Redesigning a two-helix minibinder for MsrB, one round of mutations at a time

The target is the bacterial peptide methionine sulfoxide reductase MsrB, possibly one domain of it: MQPSDSTTSATTPASTVPADADWRSKLTPEQYRVAREGGTERAFTGAYWNNKATGMYHCVCCGSPLFSSASKFDSGTGWPSFWQGVSDGAITTHTDRTHGMERTEIRCATCDAHLGHVFNDGPNPTGLRYCVNSASLQFAEG
The starting design is a 78-residue minibinder: SEEDRAHLREAERLMRDLQAIEAQAQEILEKAVNISEENSQELAREAYDFQYYILPTLAQFRNRLRSLIESLRERLRQ

Predicted complex (target, then binder):
């Protein structure tokens, strides 16, 4: 048992991010390949590239809200696109120099799930285009 | 100006060409993905990555060319 201020259950809720082994049991193989291993889903096959419903896109791994349908737009590509995250701290950015290119990878700030990449050719008001794999997202209508 | 009008006409022609290239790239990539999937999961995954490098990059180019066209149209309205 931990110190006295943990009279609740023995586990302190300091982190909600489970170990990689837990992700394999929670996620489908495709979700794991994309969200944890940095893979990419096939264009035009994900659940959300053409989804126009109103609602919130959550991280498929940890459930954190990431994007609102209000920021979703048609980019003319085979992946869902957004012009901003749901909040300033929801998404982290990382330099990606793979394949002889420099791109800006985006990840869930809470659990480090790979989401895709962000580009600076998006629409107003932000000028940003978050190009995201549906396999990293879970949509909640409403 | 007449120079701005000439640039606008040229940019609009380039946009049509780029849209045709985009459509062809999408079709070629889709066929390559189909072949890769018929061969192995590993080849399929590589093909998906290649789609993701090509299609969003062409969209980026299209969006920048659209911005140029919009800028030229705005100057001609003044």
């Amino acid at each position: 048992m931990q110190p006295s201020d943990s009279t609740t259950s023995a586990t302190t809720p300091a982190s909600t991010v489970p170990a990689d082994a837990d992700w394999r049991s929670k996620l489908t193989p495709e979700q794991y390949r994309v969200a944890r291993e940095g893979g990419t889903e096939r264009a035009f096959t994900g659940a959300y590239w053409n989804n126009k419903a109103t609602g919130m896109y959550h991280c498929v791994c940890c459930g954190s809200p990431l994007f609102s349908s209000a920021s979703k737009f048609d980019s003319g590509t085979g992946w869902p696109s957004f012009w901003q995250g749901v909040s300033d701290g929801a998404i982290t950015t990382h330099t990606d120099r793979t394949h002889g290119m420099e791109r800006t990878e985006i990840r869930c700030a809470t659990c480090d799930a790979h989401l895709g990449h962000v580009f600076n050719d998006g629409p107003n008001p932000t000028g940003l285009r978050y190009c995201v794999n549906s396999a990293s997202l879970q949509f909640a209508e409403g | 100006s007449e120079e701005d009008r000439a640039h606008l006409r040229e940019a609009e022609r380039l946009m049509r060409d780029l849209q045709a290239i985009e459509a062809q790239a999408q079709e070629i990539l889709e066929k390559a993905v189909n072949i890769s999937e018929e061969n192995s999961q590993e080849l399929a995954r590589e093909a998906y990555d290649f789609q993701y490098y090509i299609l969003p990059t062409l969209a980026q180019f299209r969006n920048r060319l659209r911005s140029l066209i919009e800028s030229l149209r705005e100057r001609l309205r003044q």
Every structure and every binding effect described here is a computed prediction, and none has been measured.

What happens when two positions on the binder's helix 2 change together, P56→I/Q60→E?

Result: the pair is predicted to improve binding, and it becomes the best design so far. P56 packs on the target's W79, F119 and C131, while I56 packs on W79, R103 and F119. The backbone hydrogen bond from position 56 to the target's R129 stays. Q60 loses its backbone hydrogen bond to the target's D121, and E60 sits near that residue with the same negative charge, an unfavorable pairing on paper. Isoleucine's flexible greasy side chain may suit this patch, but the two mutations were made together, so neither can take the credit.

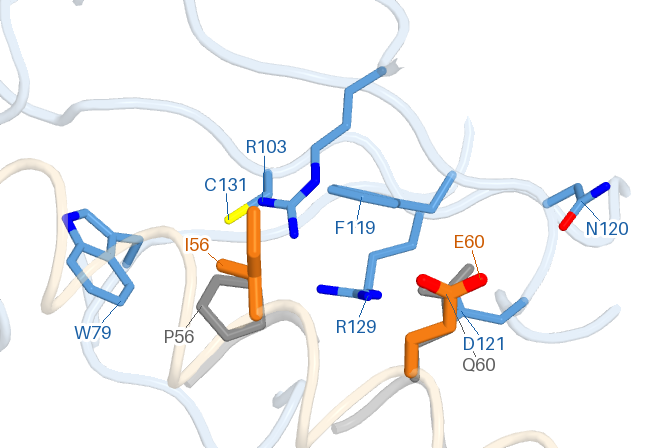
P56→I/Q60→E, with the old side chains in gray, the new ones in orange and target residues including W79, F119, D121 and R129 in blue. Each close-up shows one of several predicted models, with close polar atoms joined by dashes; the discussion ignores those that don't recur across predictions.

Can helix 2 take more hydrophobic bulk, with Q51→L/L55→F?

Result: this design is predicted to bind far more weakly, so the best design so far stands. Before the change, the side chain of Q51 hydrogen-bonds to the backbone of the target's A43 and packs against that residue, and L55 packs on the target's W79. Afterward the binder has no reliable predicted placement, so there are no new contacts to read. Leucine cannot make glutamine's hydrogen bond, which may be part of the problem, though L55→F could contribute too.

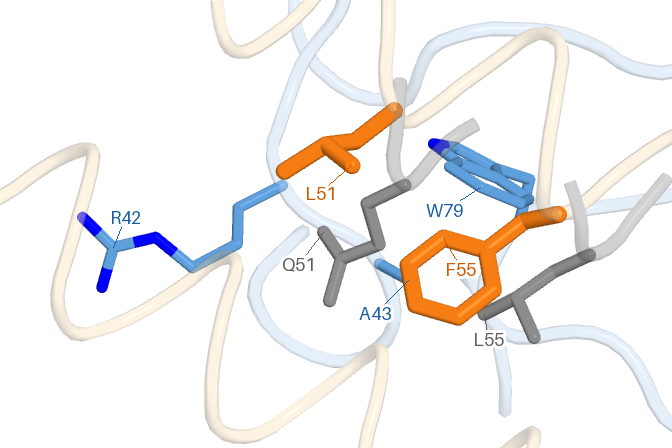
Q51→L/L55→F near the target's R42, A43 and W79.

What if Q51→L is paired instead with a change on helix 1, E22→R?

Result: binding is predicted to diminish greatly, and the design is not carried forward. E22 has only a marginal contact with the target's G76, whereas Q51 holds the A43 backbone through its side chain. Again the prediction settles on no dependable binding position. The loss of glutamine's polar group is a plausible common thread with the previous design, but E22→R is also present, and no variant here separates the two.

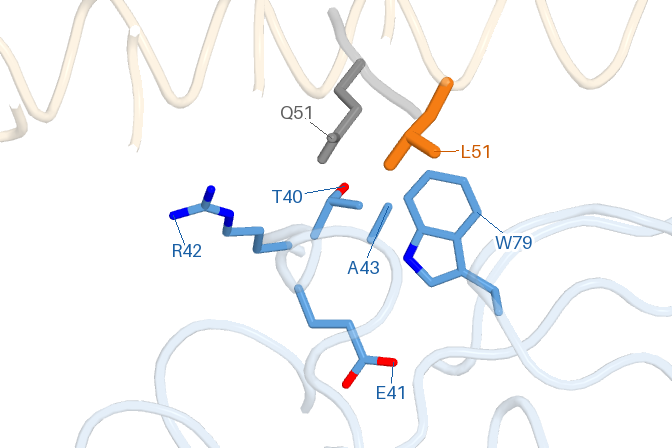
Q51→L laid onto the earlier design's pose, with the target's T40, E41, R42, A43 and W79.

How does helix 1 respond to a reversal of charge, E37→K?

Result: it comes out far behind in the prediction, and E37 is kept. The glutamate packs on the target's R42 and forms a salt bridge with it. The lysine that replaces it puts a second positive charge near that arginine. Y52, over on helix 2, also loses its packing on the target's C131. The likely reason for the drop is simple electrostatics: an attraction has become a repulsion.

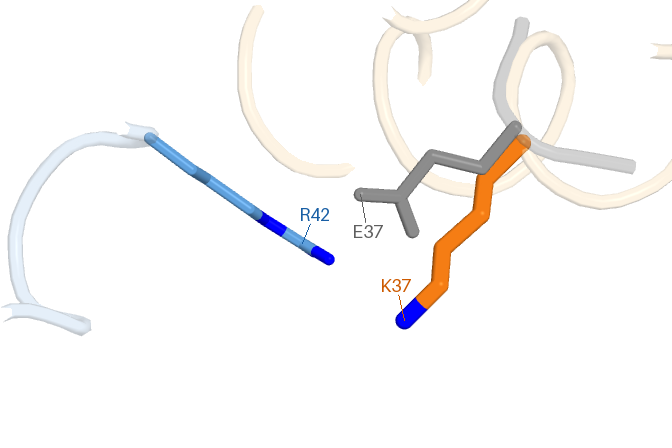
E37→K beside the target's R42.

Does helix 2 tolerate two prolines near its interface, T57→P/A59→P?

Result: the pair is predicted to weaken binding severely, and the best design so far is unchanged. T57 hydrogen-bonds to the target's R103, and A59 lightly brushes T77, D121 and R129. With both prolines in place, the complex can no longer be modelled with confidence. Proline lacks the backbone NH that helices use for hydrogen bonding, so a disturbed helix is a reasonable inference, but the separate effect of each proline is unknown.

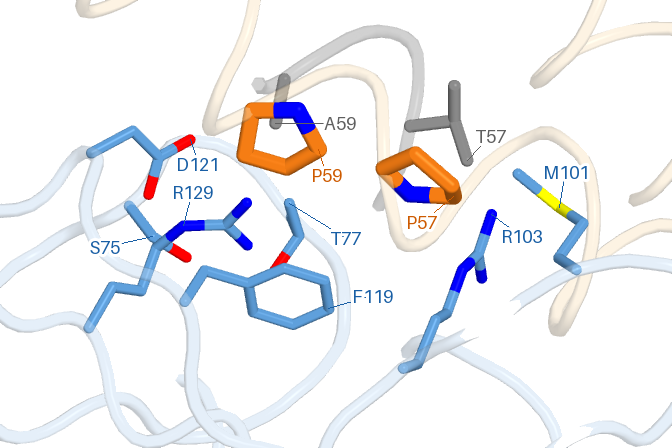
T57→P/A59→P laid onto the earlier design's pose, with target residues including S75, R103, D121 and R129.

Would a smaller, branched hydrophobic residue work at position 51, as in Q51→V?

Result: this single mutation is predicted to bind much more weakly, so Q51 remains. The glutamine's hydrogen bond to the A43 backbone and its packing on that target residue have no readable replacement, because the new design yields no trustworthy pose. Valine is shorter than glutamine and has no polar group in its side chain, which probably leaves the target's exposed backbone unsatisfied.

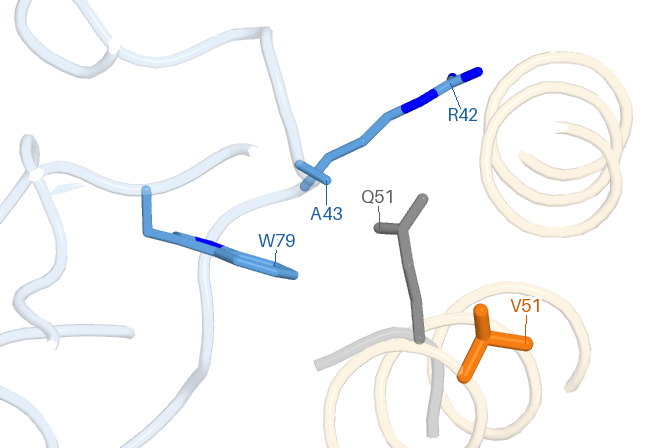
Q51→V laid onto the earlier design's pose, with the target's R42, A43 and W79.

Can a large aromatic residue replace I56 while a nearby one is removed, F50→S/I56→W?

Result: binding is predicted to be strongly impaired, and neither mutation is kept. W56 still packs on the target's R103 and F119, but position 56 loses its packing on W79 and its backbone hydrogen bond to R129. Meanwhile F50 gives up its packing on the target's H99, and S50 finds no lasting partner. Y52 does gain a hydrogen bond to the backbone of C131. Tryptophan may be too bulky for this spot, but the F50 change clouds that reading.

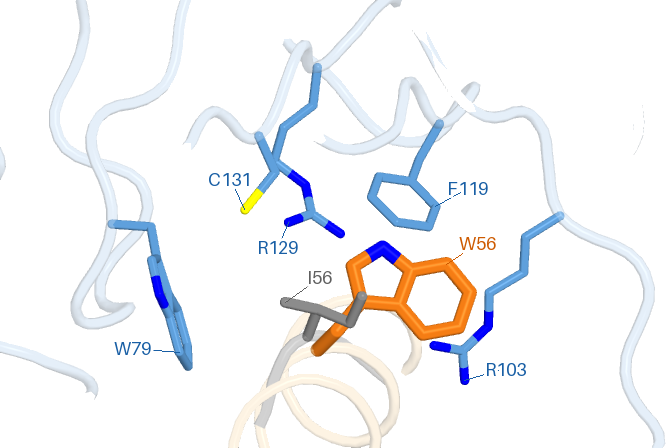
I56→W near the target's W79, R103, F119, R129 and C131.

What does an aromatic ring contribute at position 52, if it is swapped for an amide in Y52→Q?

Result: the design comes out behind in the prediction, a plain loss rather than a collapse, and Y52 stays. The tyrosine packs on the target's T40, W79, H117 and C131 and hydrogen-bonds to H117. Q52 keeps only the packing on T40 and W79, while Y48 picks up some contact with T40. Glutamine is polar but has no ring, so it probably covers this surface less well.

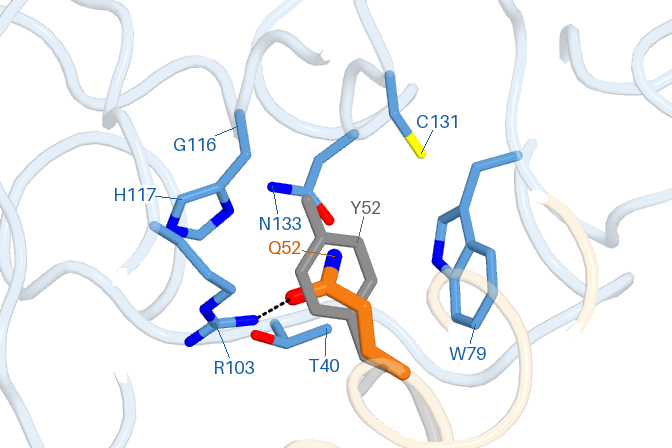
Y52→Q among target residues including T40, W79, H117 and C131.

Could a long, positively charged side chain serve at position 51, as in Q51→K?

Result: Q51→K is predicted to diminish binding by a wide margin, so the glutamine is retained. As before, what is at stake is the side-chain hydrogen bond to the A43 backbone and the packing on A43. The lysine version gives no well-defined interface. Lysine is polar, so polarity alone seems not to be enough here; its charge may be poorly suited to a place where a neutral amide fits.

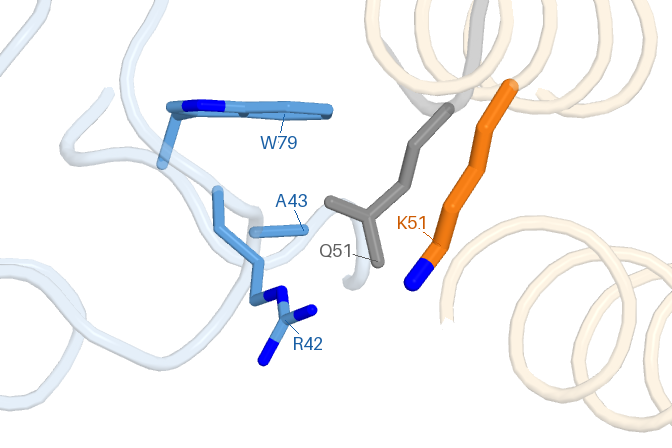
Q51→K near the target's R42, A43 and W79.

How much does a modest hydrophobic side chain on helix 1 matter, tested by V33→A?

Result: a great deal, according to the prediction, which has this design binding far more weakly; V33 is kept. The valine packs on the target's R42. With alanine there, the predicted complex loses its certainty altogether. Alanine is smaller and can cover less of the arginine, though that one contact hardly seems to account for so large an effect.

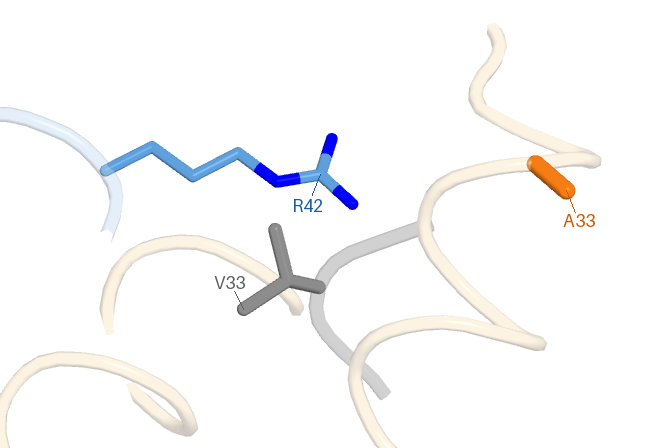
V33→A laid onto the earlier design's pose, with the target's R42.

Can a flexible charged residue stand in for a tyrosine on helix 2, Y53→K?

Result: the mutation is predicted to weaken binding sharply, and the best design so far carries on with Y53. The tyrosine packs on the target's H99 and R103. No convincing arrangement emerges for the lysine design. Lysine lacks the aromatic ring and would bring a positive charge toward the positively charged R103, a likely mismatch.

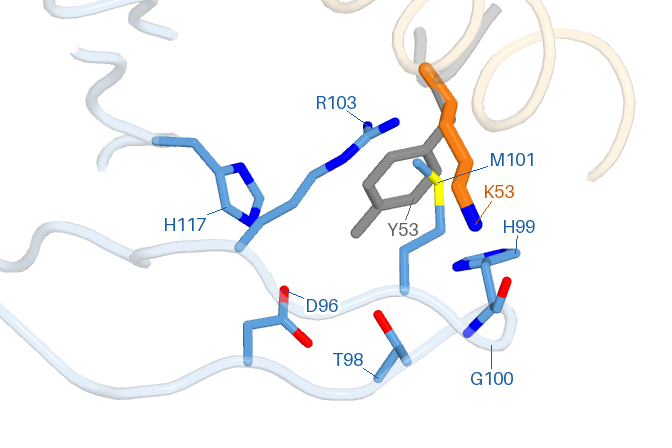
Y53→K laid onto the earlier design's pose, with target residues including H99, M101 and R103.

What if the aromatic residue at position 52 becomes larger, Y52→W?

Result: this design is predicted to bind more tightly and becomes the best design so far. W52 keeps the packing on the target's T40, W79 and C131, adds G116, V132 and N133, and still hydrogen-bonds to H117. Nearby, Q51 packs on W79 and Y48 on T40. The broader ring system probably covers more of the target's surface without giving up the polar contact.

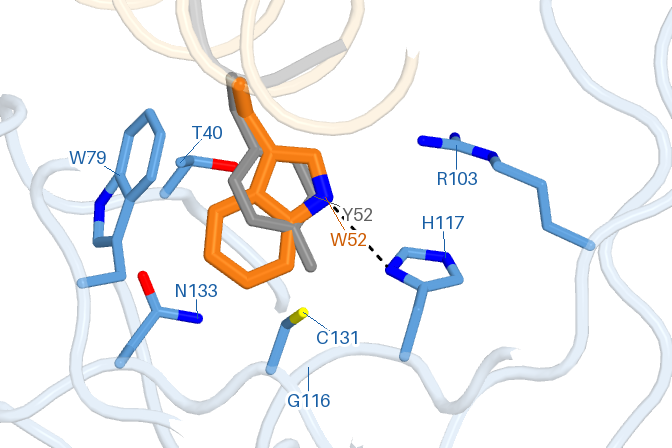
Y52→W among target residues including T40, W79, G116, H117, C131 and N133.

With W52 in place, what comes of combining a charge reversal on helix 1 with an aromatic residue on helix 2, E37→K/E60→Y?

Result: the pair is predicted to impair binding, and both glutamates are kept. K37 replaces a salt bridge to the target's R42 with two like charges near each other. Y60, by contrast, removes the like-charge pairing with D121, still packs on that residue and adds packing on F119. The lost attraction at R42 may outweigh these gains, but the separate contribution of Y60 is not known.

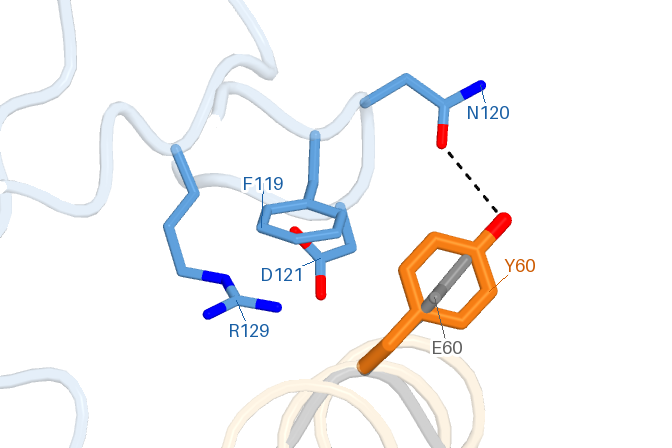
E60→Y near the target's F119, N120, D121 and R129.

Can an aromatic residue at position 45 accompany a smaller one at position 52, R45→W/W52→L?

Result: the design is predicted to bind more weakly, so neither change is adopted. W45 still packs on the target's R33 and removes a like-charge pairing there. L52, however, retains only T40 and W79 from the tryptophan's wide set of contacts and loses the hydrogen bond to H117. Q51 and I56 also stop packing on W79. Leucine is smaller and has no ring, which may explain the loss, though the paired mutation leaves some doubt.

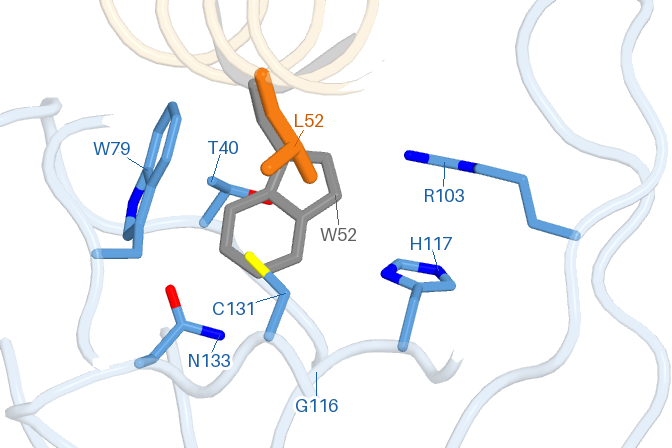
W52→L among target residues including T40, W79, G116, H117 and C131.

What if position 51 turns acidic while position 52 returns to tyrosine, Q51→D/W52→Y?

Result: binding is predicted to fall steeply, and the best design so far holds. D51 has only slight contact with the target's A43 and W79, and the hydrogen bond to the A43 backbone is gone. Y52 retains T40, W79 and H117 but not the tryptophan's wider packing. On helix 1, E30 loses its salt bridge with R42. Aspartate is shorter than glutamine and negatively charged, so it may not be able to replace it, but the two mutations are not separated.

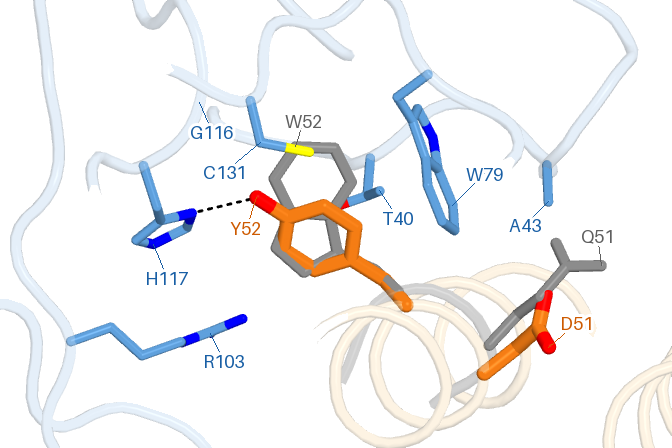
Q51→D/W52→Y with target residues including T40, A43, W79, H117 and C131.

Does position 50 accept a positive charge, F50→R?

Result: F50→R comes out far behind in the prediction, and the phenylalanine stays. In the best design so far F50 has no steady contact with the target, and the arginine version has no secure predicted pose. The contacts therefore do not explain the size of this drop.

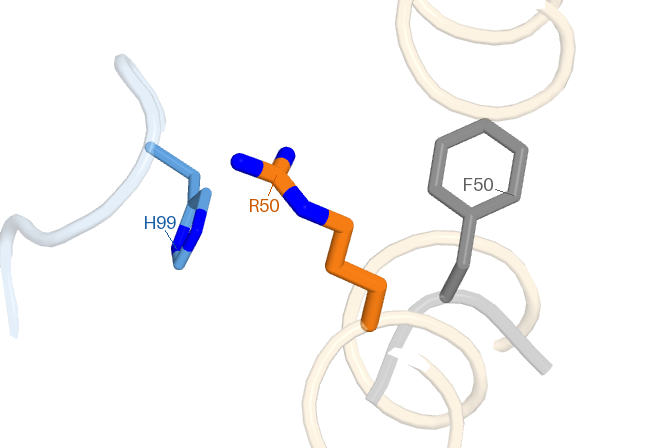
F50→R near the target's H99.

Can a polar residue replace the isoleucine at position 56, I56→N?

Result: it is predicted to strengthen binding and becomes the best design so far. N56 gives up packing on the target's W79 but keeps F119 and the backbone hydrogen bond to R129. It also adds a side-chain hydrogen bond to R129. N63 loses one hydrogen bond to D121. Asparagine's amide probably suits the arginine better than a purely greasy side chain does.

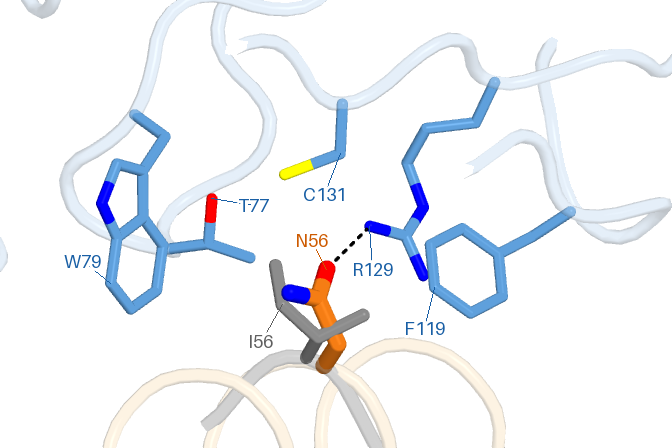
I56→N near the target's T77, W79, F119, R129 and C131.

Can a new negative charge at position 45 offset a return to tyrosine at position 52, R45→D/W52→Y?

Result: predicted binding is about the same, so the pair is not carried forward. D45 forms a salt bridge with the target's R33, where R45 had placed a like charge. Y52 loses the packing on G116, V132 and N133 but hydrogen-bonds to H117 and to the backbone of both H117 and C131. D49 gains a salt bridge with R103. The better charge match may offset the smaller ring, though the pair cannot prove it.

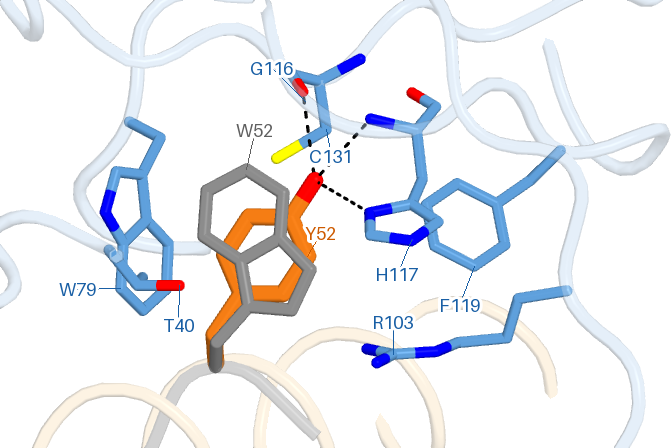
W52→Y with target residues including T40, W79, H117, F119 and C131.

Is a neutral, flexible side chain of similar length enough at position 51, Q51→M?

Result: it is predicted to bind far more weakly, and Q51 stays. M51 only grazes the target's W79 and loses both the hydrogen bond and the packing at A43. The changes reach helix 1 too: Q26 leaves F44, while E30 and V33 leave R42. R13, D17 and A20 make new contacts with R103 or G100 instead. Methionine is close to glutamine in length but lacks the amide, so that polar group is the likely missing piece.

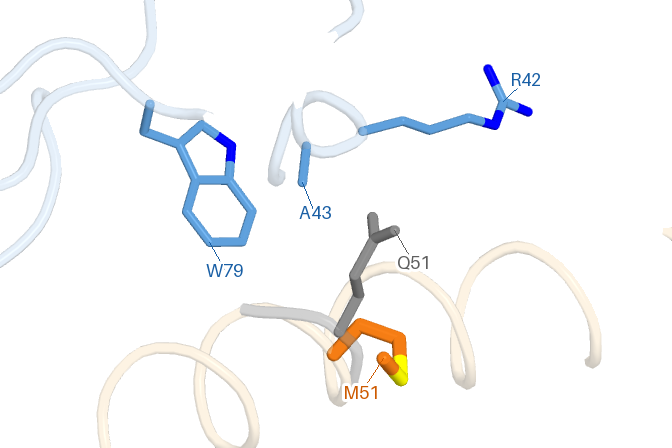
Q51→M near the target's R42, A43 and W79.

The overall best is the design carrying P56→N, Q60→E and Y52→W, predicted to bind far more tightly than the starting design: SEEDRAHLREAERLMRDLQAIEAQAQEILEKAVNISEENSQELAREAYDFQWYILNTLAEFRNRLRSLIESLRERLRQ

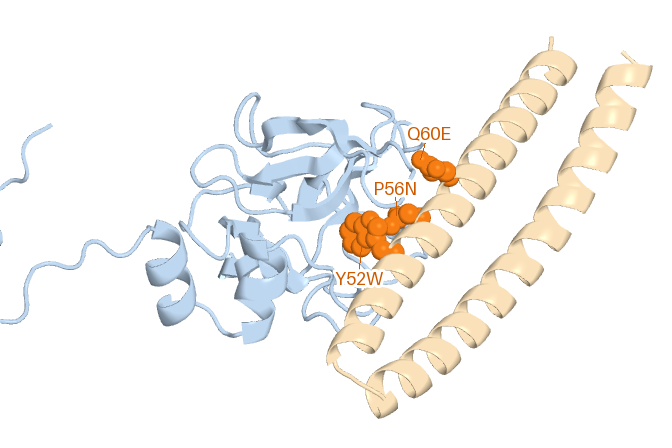
The whole final complex, with the target in pale blue, the binder in pale orange and the side chains that differ from the start as orange spheres.

What does this target want from a binder? The predictions favor a helix 2 that pairs a broad aromatic surface with well-placed polar groups. Position 52 calls for an aromatic residue: tryptophan does better than tyrosine when tested alone, glutamine does worse, and leucine also loses ground, though alongside another mutation. Position 51 calls for glutamine, whose amide reaches the A43 backbone. Leucine, valine, lysine, aspartate and methionine all fall far behind there, with leucine and aspartate tested only in pairs.

At position 56, asparagine is favored over isoleucine near R129 and F119, and tryptophan looks unpromising, with the doubt that F50 changed too. Position 53 should keep its tyrosine rather than take a lysine near H99 and R103. Position 50 should keep its phenylalanine, even though the contacts don't show why.

On helix 1, the target's R42 favors a negative charge at position 37 and valine rather than alanine at position 33. Lysine at 37 loses both alone and in a pair. Position 45, near R33, may accept aspartate, but that was seen only together with W52→Y. E60 belongs to the best design despite sitting near D121, and its own effect remains unresolved. The clearest things to avoid are positive charge facing R42 and any loss of the amide at position 51; paired prolines at 57 and 59 also look harmful.